Researcher: The target is GTP-dependent dephospho-CoA kinase from Methanocorpusculum labreanum: MLTLPPENRWLFREPFGTVFSDFSMVLPYIEGKIFCTVGDVVTHNALSAGLIPSIGVIDGFTKRSPYLKMPEIQGHILHVTNPAGTITDELIAALRLAMDEIPCVVMVNGEEDLAVLPLTEILPDGAVILYGQPEEGLVICEVNKQLRANAKKLLTYFVSL

The starting binder is this nanobody: EVQLLESGGGEVQPGGSLRLSCAASGFTFSSGAMSWYRQAPGKQREWVSIINSEGYTLYAESVKGRFTISRDNAKNTLYLQMSSLRAEDTAVYYCARRERYGDDPLGPAKDYWGQGTLVTVKP

Predicted starting complex, target first:
């Protein structure tokens, strides 16, 4: 389990990728690609645009949500616990397993936002990670050698327990 | 033809143990993930556990620490070792496989289910 010390949280104030103000602007970048959403708002935005994420990482959806009732999603919802400020082995395992079950949902009890980091190692080159940056907008992260290197550097600020 | 056949269900006392098996045929067993699900009377089918080809495992919170998923690729068999069984574990247990056709990870896939095996934990 990796734990982010509170004194290092400032490292995540900057967007990990490219910022857009509107979800419609991201459609050309994700068409025909494996794309993953991290967070409830960006996941709702993708669904509203008629797009089902390859992996949706969420924490606030109810069992009554139309997303969780879709035939291709029902039976492919993995549940994990991931305390705030952590990247648990359970979360990493769920993300790896989700790639074998796409389209798949990873439902997180706790905090899901740090999932962006392990996704850079799990997803193939050219895959896209979408997340919301507070007060900045929608962030697009294309998985490539540079993104993985940046993620590995950020992970060095975590303490292994 | 893809076939999944569960066995090993039966009646047990609370605190008892059972081992479920799922014999698989009609596909390359070792290449993908396999899952266990269960459905109690009057309830929706729920996920129990998953294991992929690389050996990563995950468990529903309700069974964590009591159930162990495993696979034997040489025998094309999926297992669920259940221990410390409780009344709420009473259900029909199913094995499942999502099989994707072709090389496109976004291409068509089909979900396969076994017929199920009944586990009854006596009150």
């Amino acid at each position: 389990m990796l734990t982010l010390p509170p004194e290092n949280r400032w490292l995540f104030r900057e967007p990990f990728g490219t910022v857009f103000s509107d979800f419609s602007m991201v459609l050309p970048y994700i068409e025909g690609k494996i794309f993953c959403t991290v967070g409830d708002v960006v996941t709702h935005n993708a669904l509203s645009a008629g797009l089902i994420p390859s992996i949706g990482v969420i924490d606030g959806f109810t069992k009554r949500s139309p997303y969780l009732k879709m035939p291709e999603i029902q039976g492919h919802i993995l549940h994990v616990t991931n305390p705030a400020g952590t990247i648990t082995d359970e979360l990493i395992a769920a993300l790896r397993l989700a790639m074998d079950e796409i389209p798949c949902v990873v439902m997180v009890n706790g905090e899901e936002d740090l999932a962006v980091l392990p996704l850079t190692e799990i997803l193939p080159d050219g895959a896209v990670i979408l997340y919301g940056q507070p007060e900045e907008g929608l962030v697009i992260c294309e998985v490539n050698k540079q993104l993985r290197a940046n993620a590995k550097k950020l992970l060095t600020y975590f303490v292994s327990l | 033809e893809v076939q999944l056949l569960e066995s090993g269900g039966g009646e047990v006392q609370p605190g008892g143990s059972l081992r479920l098996s799922c014999a698989a045929s009609g596909f390359t067993f070792s290449s993908g993930a396999m899952s266990w699900y269960r459905q109690a009377p009057g309830k929706q089918r729920e996920w129990v556990s998953i294991i992929n080809s690389e050996g990563y495992t995950l468990y529903a919170e309700s069974v964590k620490g009591r159930f162990t998923i495993s696979r034997d690729n040489a025998k094309n068999t999926l297992y669920l070792q259940m221990s410390s069984l409780r009344a709420e574990d009473t259900a029909v247990y199913y094995c499942a496989r999502r099989e994707r056709y072709g090389d496109d990870p976004l291409g068509p896939a089909k979900d396969y289910w076994g017929q199920g095996t009944l586990v009854t934990v006596k009150p």

Numbering each chain sequentially, how does it sit?

Modeller: All structures and outcomes here come from computation, not experiment. In CDR2, I50, N52, Y56 and L58 gather around target L97, on a helix, while N52 and Y56 hydrogen-bond to target D100 and R96, respectively. In CDR3, R98 bonds to target H76 and the backbone of E72, E101, I102 and P103, and P105 and L106 rest against target I34. Framework residues Y37, W47 and K64 meet target G75, L78 and E90, respectively.

Researcher: What do the replacements I51F, Y56E and L106Y do?

Modeller: They are predicted to weaken binding greatly. Binder Y56 loses the ring lying against target R96 and L97, and tyrosine may crowd the spot L106 fills beside target G32, K33 and I34. No reliable pose emerges, so the new contacts are unknown.

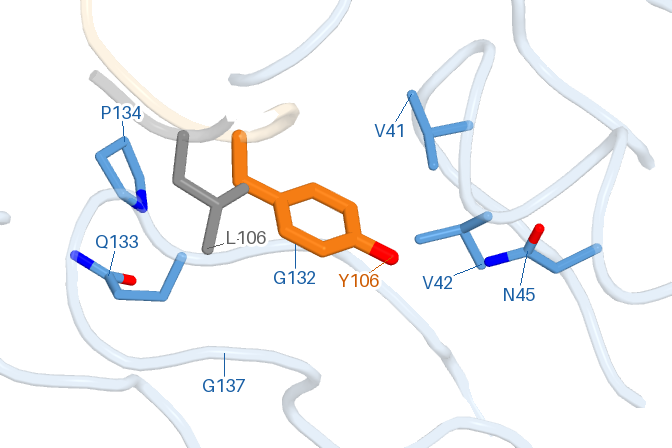
L106Y is shown with the old binder overlaid on the new pose, the old side chain gray, the new orange, and target residues including V41, N45 and Q133 blue. These views use one predicted model apiece and draw its polar contacts as dashes; some don't hold up in repeat predictions, and the text doesn't count them.

Researcher: What about S30R in CDR1, with G102S and D103G in CDR3?

Modeller: Binding is predicted to stay about the same, so the start remains the incumbent. None of these positions steadily touches the target before or after, though binder L58 loses contact with target L78 and V80.

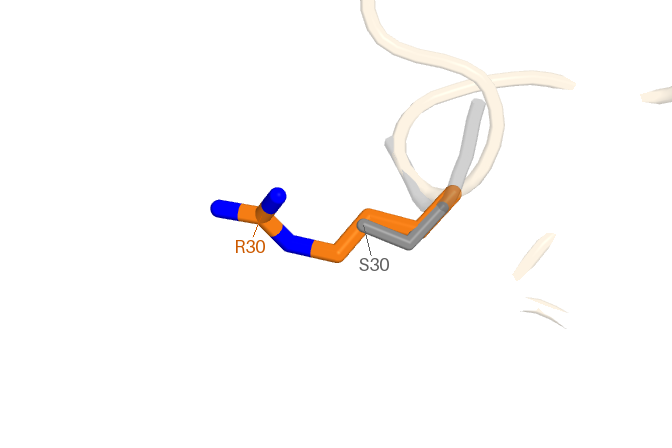
S30R is shown, with no target residue near enough to draw.

Researcher: And I51M, R98V and R100Y?

Modeller: This trial is predicted to destabilize the complex severely. Both binder arginines hydrogen-bond to the target backbone, which valine's side chain cannot do and tyrosine may not manage. That could explain why the pose becomes uncertain.

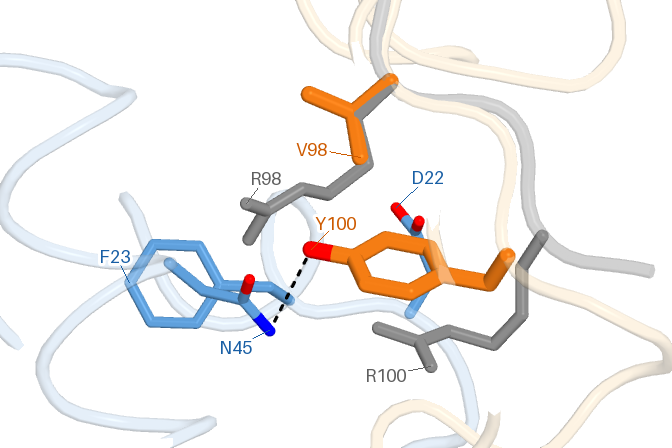
R98V and R100Y appear with target D22, F23 and N45, the old binder overlaid on the new pose.

Researcher: How do Y56D, Y101E and A109P fare?

Modeller: They are predicted to diminish binding sharply, leaving no dependable pose. Of these binder residues only Y56 has steady contacts, and aspartate probably cannot cover the target helix as its ring does. Proline might also distort CDR3.

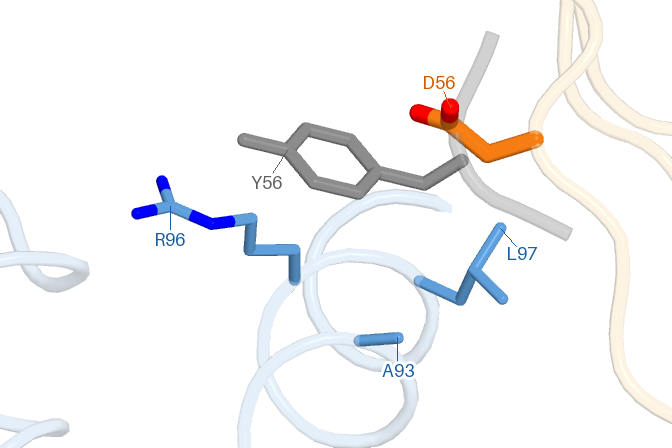
Y56D is shown with target A93, R96 and L97.

Researcher: What follows from Y56M, R98S and P105L?

Modeller: The set is predicted to weaken binding greatly, and its placement is unclear. Serine seems too short for binder R98's hydrogen bonds, but the residues facing target L97 and I34 change too, so blame cannot be assigned.

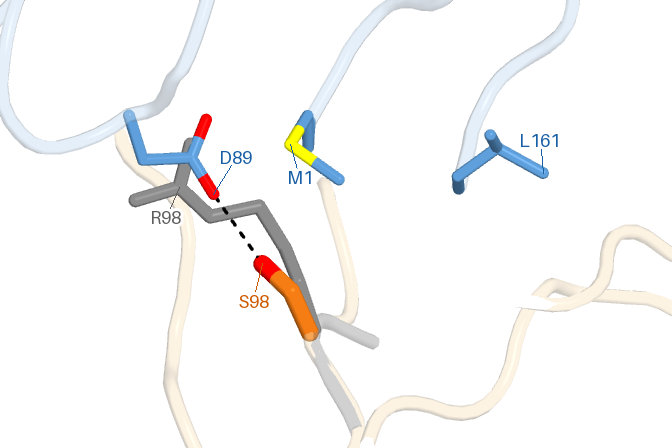
R98S appears with target M1, D89 and L161, the old binder superimposed on the new pose.

Researcher: And A33S, Y56D and E99Y?

Modeller: These are predicted to destabilize the complex substantially. Binder S33 gains a hydrogen bond to target D100, but D56 only grazes target R96 and L97, despite a charge complementary to the arginine. Binder Y37 also releases target G75, and binder N52 loses its bond to target D100.

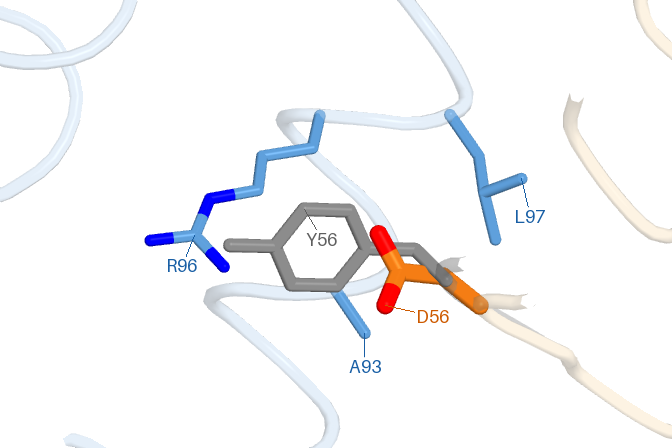
Y56D is drawn with target A93, R96 and L97.

Researcher: What about S30R, E99Y and D103G?

Modeller: They are predicted to strengthen binding, and this design becomes the incumbent. Neither old nor new residues steadily touch the target, so contacts do not explain it. Shedding two acids and adding an arginine might suit a site containing target D100 and E101.

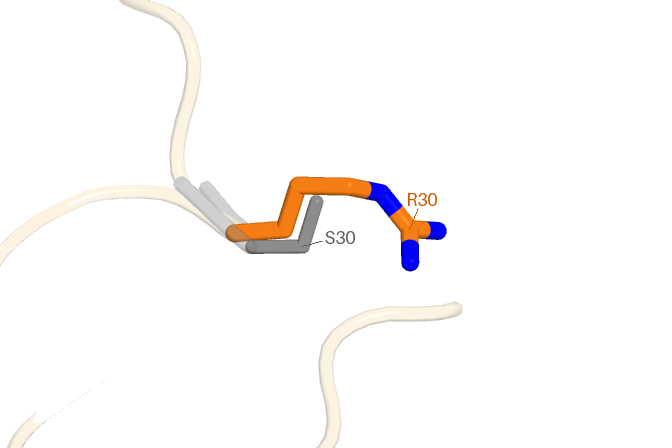
S30R appears without target residues, none being close enough.

Researcher: On that background, what do I50M, T57M and R100L do?

Modeller: They are predicted to diminish binding greatly, with no trustworthy pose. Leucine lacks the polar tip of binder R100, which bonds to the target's I102 backbone. Methionine may also fit less well than binder I50 against target L78, L97 and E101.

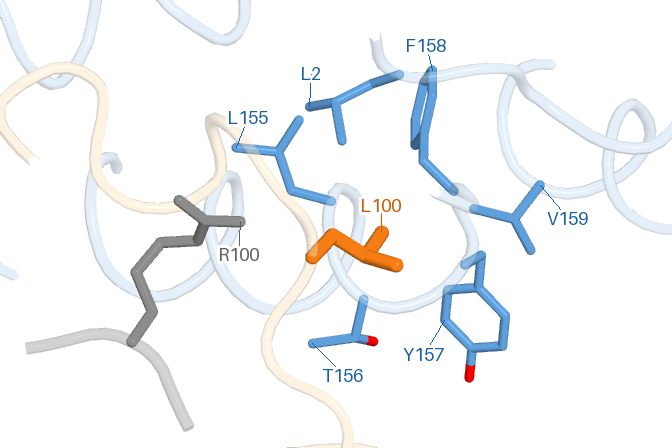
R100L appears with target residues including L2, Y157 and F158, the old binder overlaid on the new pose.

Researcher: And Y56I, T57D and Y59K, all in CDR2?

Modeller: They are predicted to boost binding slightly, and all three carry forward. Binder I56 keeps tyrosine's contacts with target A93, R96 and L97 without its hydrogen bond, suggesting that nonpolar coverage can suffice. Binder position 57 still only brushes the helix and 59 has no steady contact, so the gain's source is unclear.

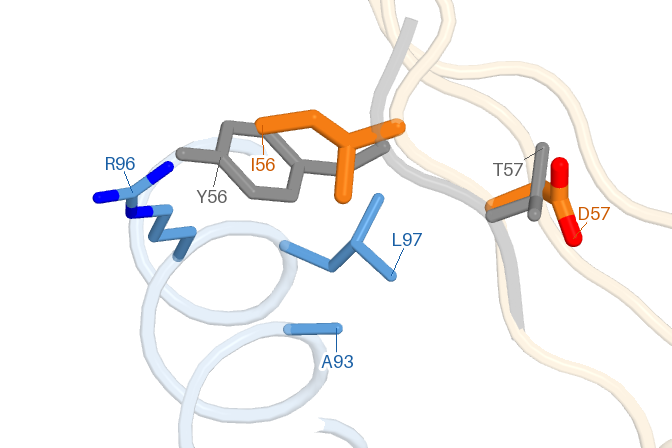
Y56I and T57D are shown with target A93, R96 and L97.

Researcher: What happens with I56Y, D57T and G102S?

Modeller: The trial is predicted to weaken binding. Binder Y56 regains its bond to target R96 but leaves L97. Binder E54 gains a salt bridge to target R96, and binder L58 reaches target L78. Losses may outweigh these: binder W47 and I50 part from target H79 and L78, respectively, and binder N52 no longer bonds to target D100.

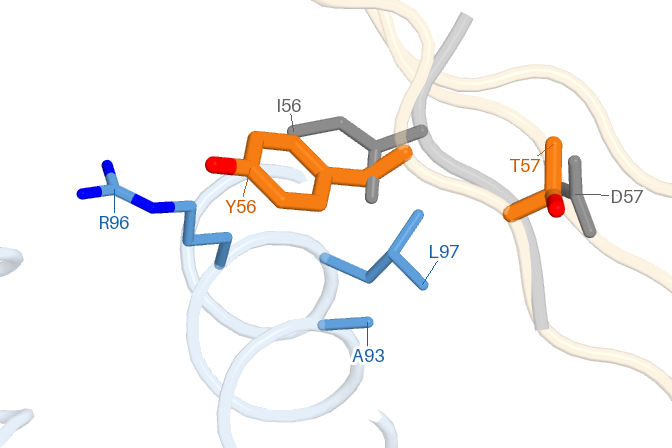
I56Y and D57T are shown with target A93, R96 and L97.

Researcher: How about A33R, I56F and R98T?

Modeller: They are predicted to destabilize the complex greatly, and the pose is unresolved. Threonine probably cannot span the target backbone sites that binder R98 links, and an arginine added in CDR1 does not appear to compensate.

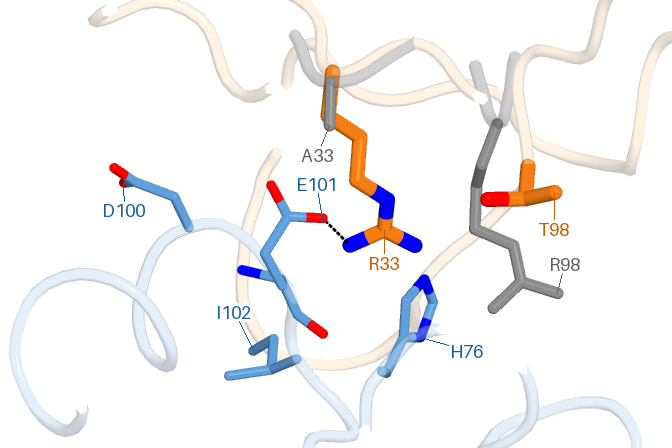
R98T and A33R appear with target H76, D100, E101 and I102, the old binder superimposed on the new pose.

Researcher: And I50W, L58Y and R98K?

Modeller: These are predicted to weaken binding severely, with no convincing placement. Large rings may overfill the space binder I50 and L58 occupy around target L97. Lysine retains binder R98's charge but lacks its branched array of hydrogen-bond donors.

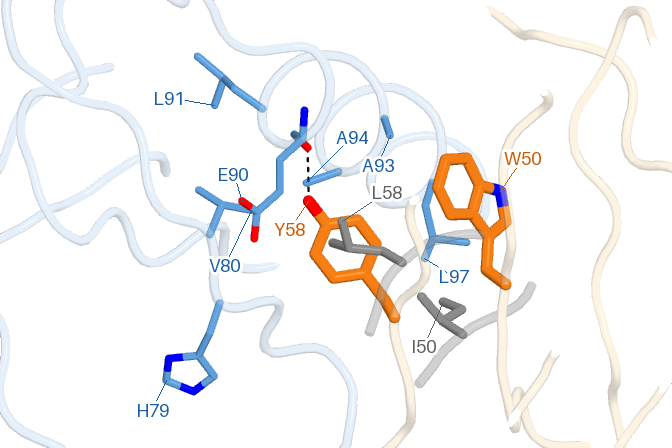
L58Y and I50W are shown with target residues including V80, E90, A94 and L97.

Researcher: What do D57Y, R98W and R100F give?

Modeller: They are predicted to diminish binding sharply. Aromatic rings are probably poor substitutes for the binder's arginines along the target backbone at I102, though the pose is too uncertain to show new contacts.

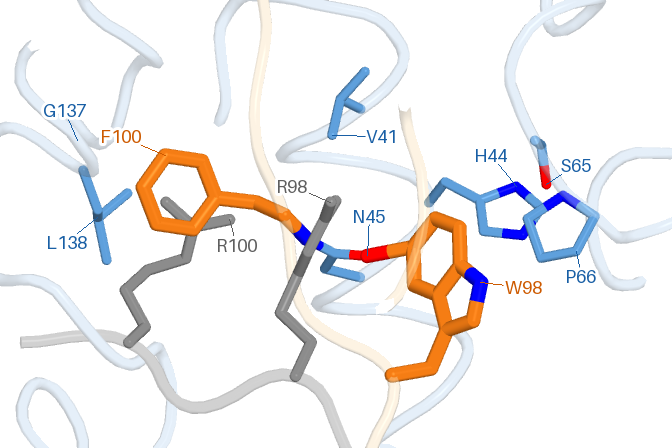
R98W and R100F appear with target residues including V41, H44 and P66, the old binder overlaid on the new pose.

Researcher: What about I56D, L58F and R100V?

Modeller: This set is predicted to destabilize the complex severely, leaving no reliable pose. It alters both binder I56 and L58 on the target helix and removes the arginine bonded to target I102. Any of these could contribute.

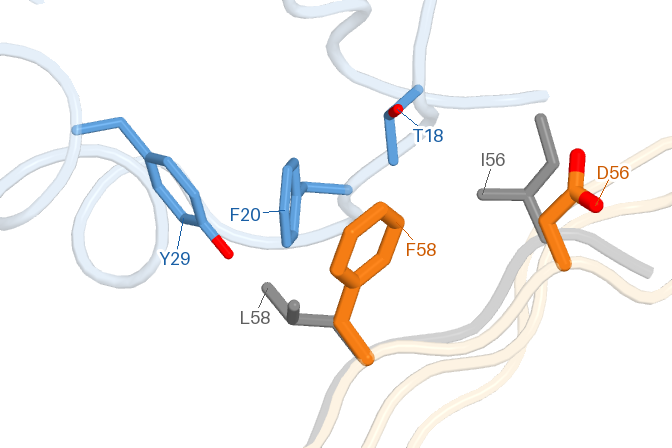
L58F and I56D appear with target T18, F20 and Y29, the old binder superimposed on the new pose.

Researcher: And I56D and L58F with K59Y?

Modeller: They too are predicted to weaken binding greatly, and the pose stays doubtful even with binder R100 intact. That points toward the helix contacts, where binder D56 may cover too little or F58 may crowd target A94.

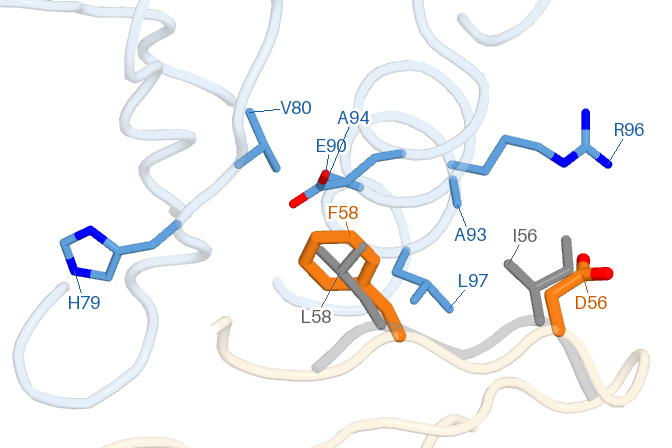
L58F and I56D are shown with target residues including A93, A94, R96 and L97.

Researcher: How do I56D, L106Y and D111L fare?

Modeller: They are predicted to diminish binding greatly, without a dependable pose. Besides putting an acid at binder position 56 and enlarging the residue beside target K33, they remove binder D111, a hydrogen-bond partner of target H76.

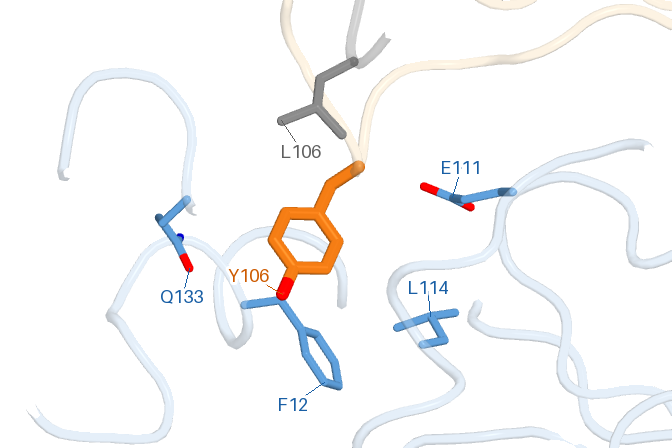
L106Y appears with target F12, E111, L114 and Q133, the old binder overlaid on the new pose.

Researcher: What about N52V, I56Y and L106W?

Modeller: The trial is predicted to destabilize the complex substantially. Valine cannot reproduce binder N52's bond to target D100, and tryptophan may be too bulky beside target I34. The new arrangement is uncertain.

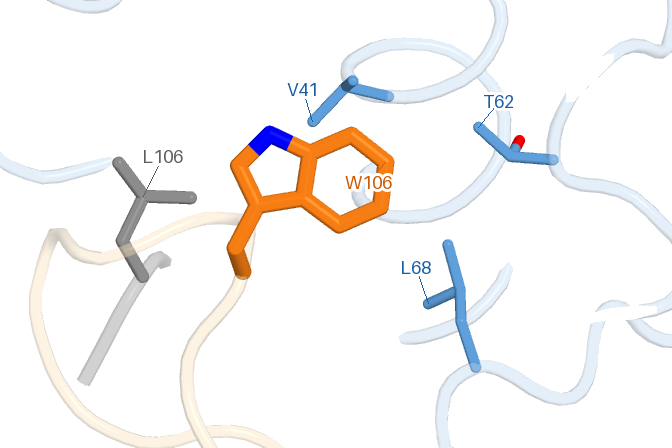
L106W appears with target V41, T62 and L68, the old binder superimposed on the new pose.

Researcher: And F29S, I56Y and K59Y?

Modeller: They are predicted to stabilize the complex slightly, giving a new incumbent. Binder Y56 bonds to target R96 while still covering A93 and L97, and binder L58 gains contact with target L78. Binder positions 29 and 59 make no steady contacts. The earlier trial pairing I56Y with D57T lost ground, so keeping D57 may help, but no trial isolates it.

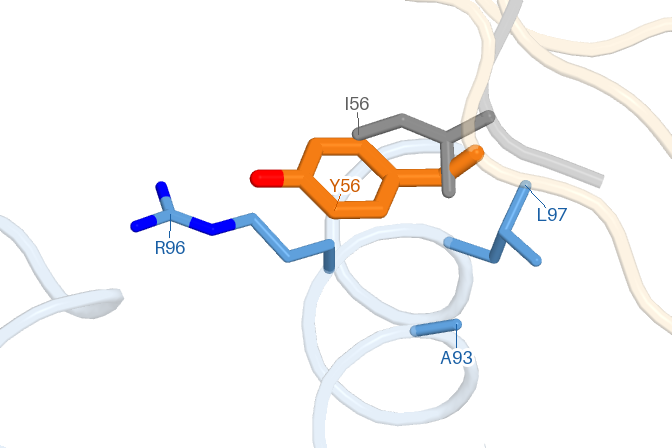
I56Y is shown with target A93, R96 and L97.

Researcher: What do G32P, R98N and P105V do?

Modeller: They are predicted to weaken binding greatly, with no credible pose. Asparagine is polar but probably lacks binder R98's reach to target H76 and the nearby backbone. Adding one proline and removing another may also reshape the binder's loops.

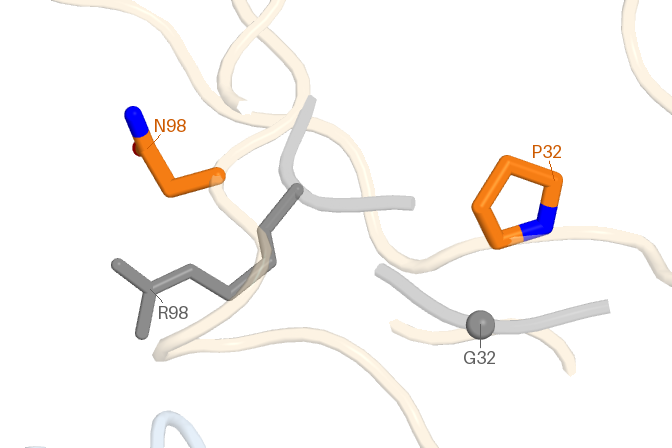
R98N and G32P appear with the old binder overlaid on the new pose and no target residue near enough to draw.

Researcher: Which design is best overall?

Modeller: The one carrying F29S, S30R, T57D, E99Y and D103G: EVQLLESGGGEVQPGGSLRLSCAASGFTSRSGAMSWYRQAPGKQREWVSIINSEGYDLYAESVKGRFTISRDNAKNTLYLQMSSLRAEDTAVYYCARRYRYGGDPLGPAKDYWGQGTLVTVKP

Together these are predicted to strengthen binding greatly over the start, with a confidently modelled interface. None is a main contact residue, so their benefit is presumably indirect.

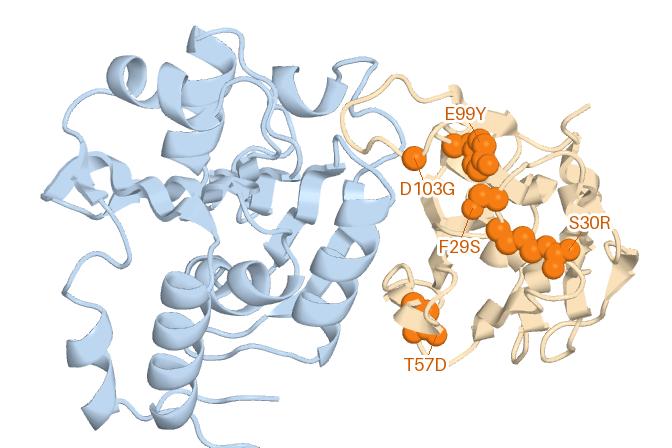
The final complex is shown with the target pale blue, the binder pale orange and side chains differing from the start as orange spheres.

Researcher: What does this target want from a binder?

Modeller: The predictions favor nonpolar coverage around target L97, from binder I50, L58 and tyrosine or isoleucine at 56, with N52 bonding to target D100. They favor binder arginines at 98 and 100 for the target backbone, binder D111 for target H76, and binder P105 and L106 against target I34, supported by framework Y37, W47 and K64.

Replacements come in groups, so individual warnings are inferences. Still, the predictions favor avoiding acids at binder position 56, aromatic rings at 50, 58 or 106, and any replacement of R98 or R100, while varying the loop positions around this core.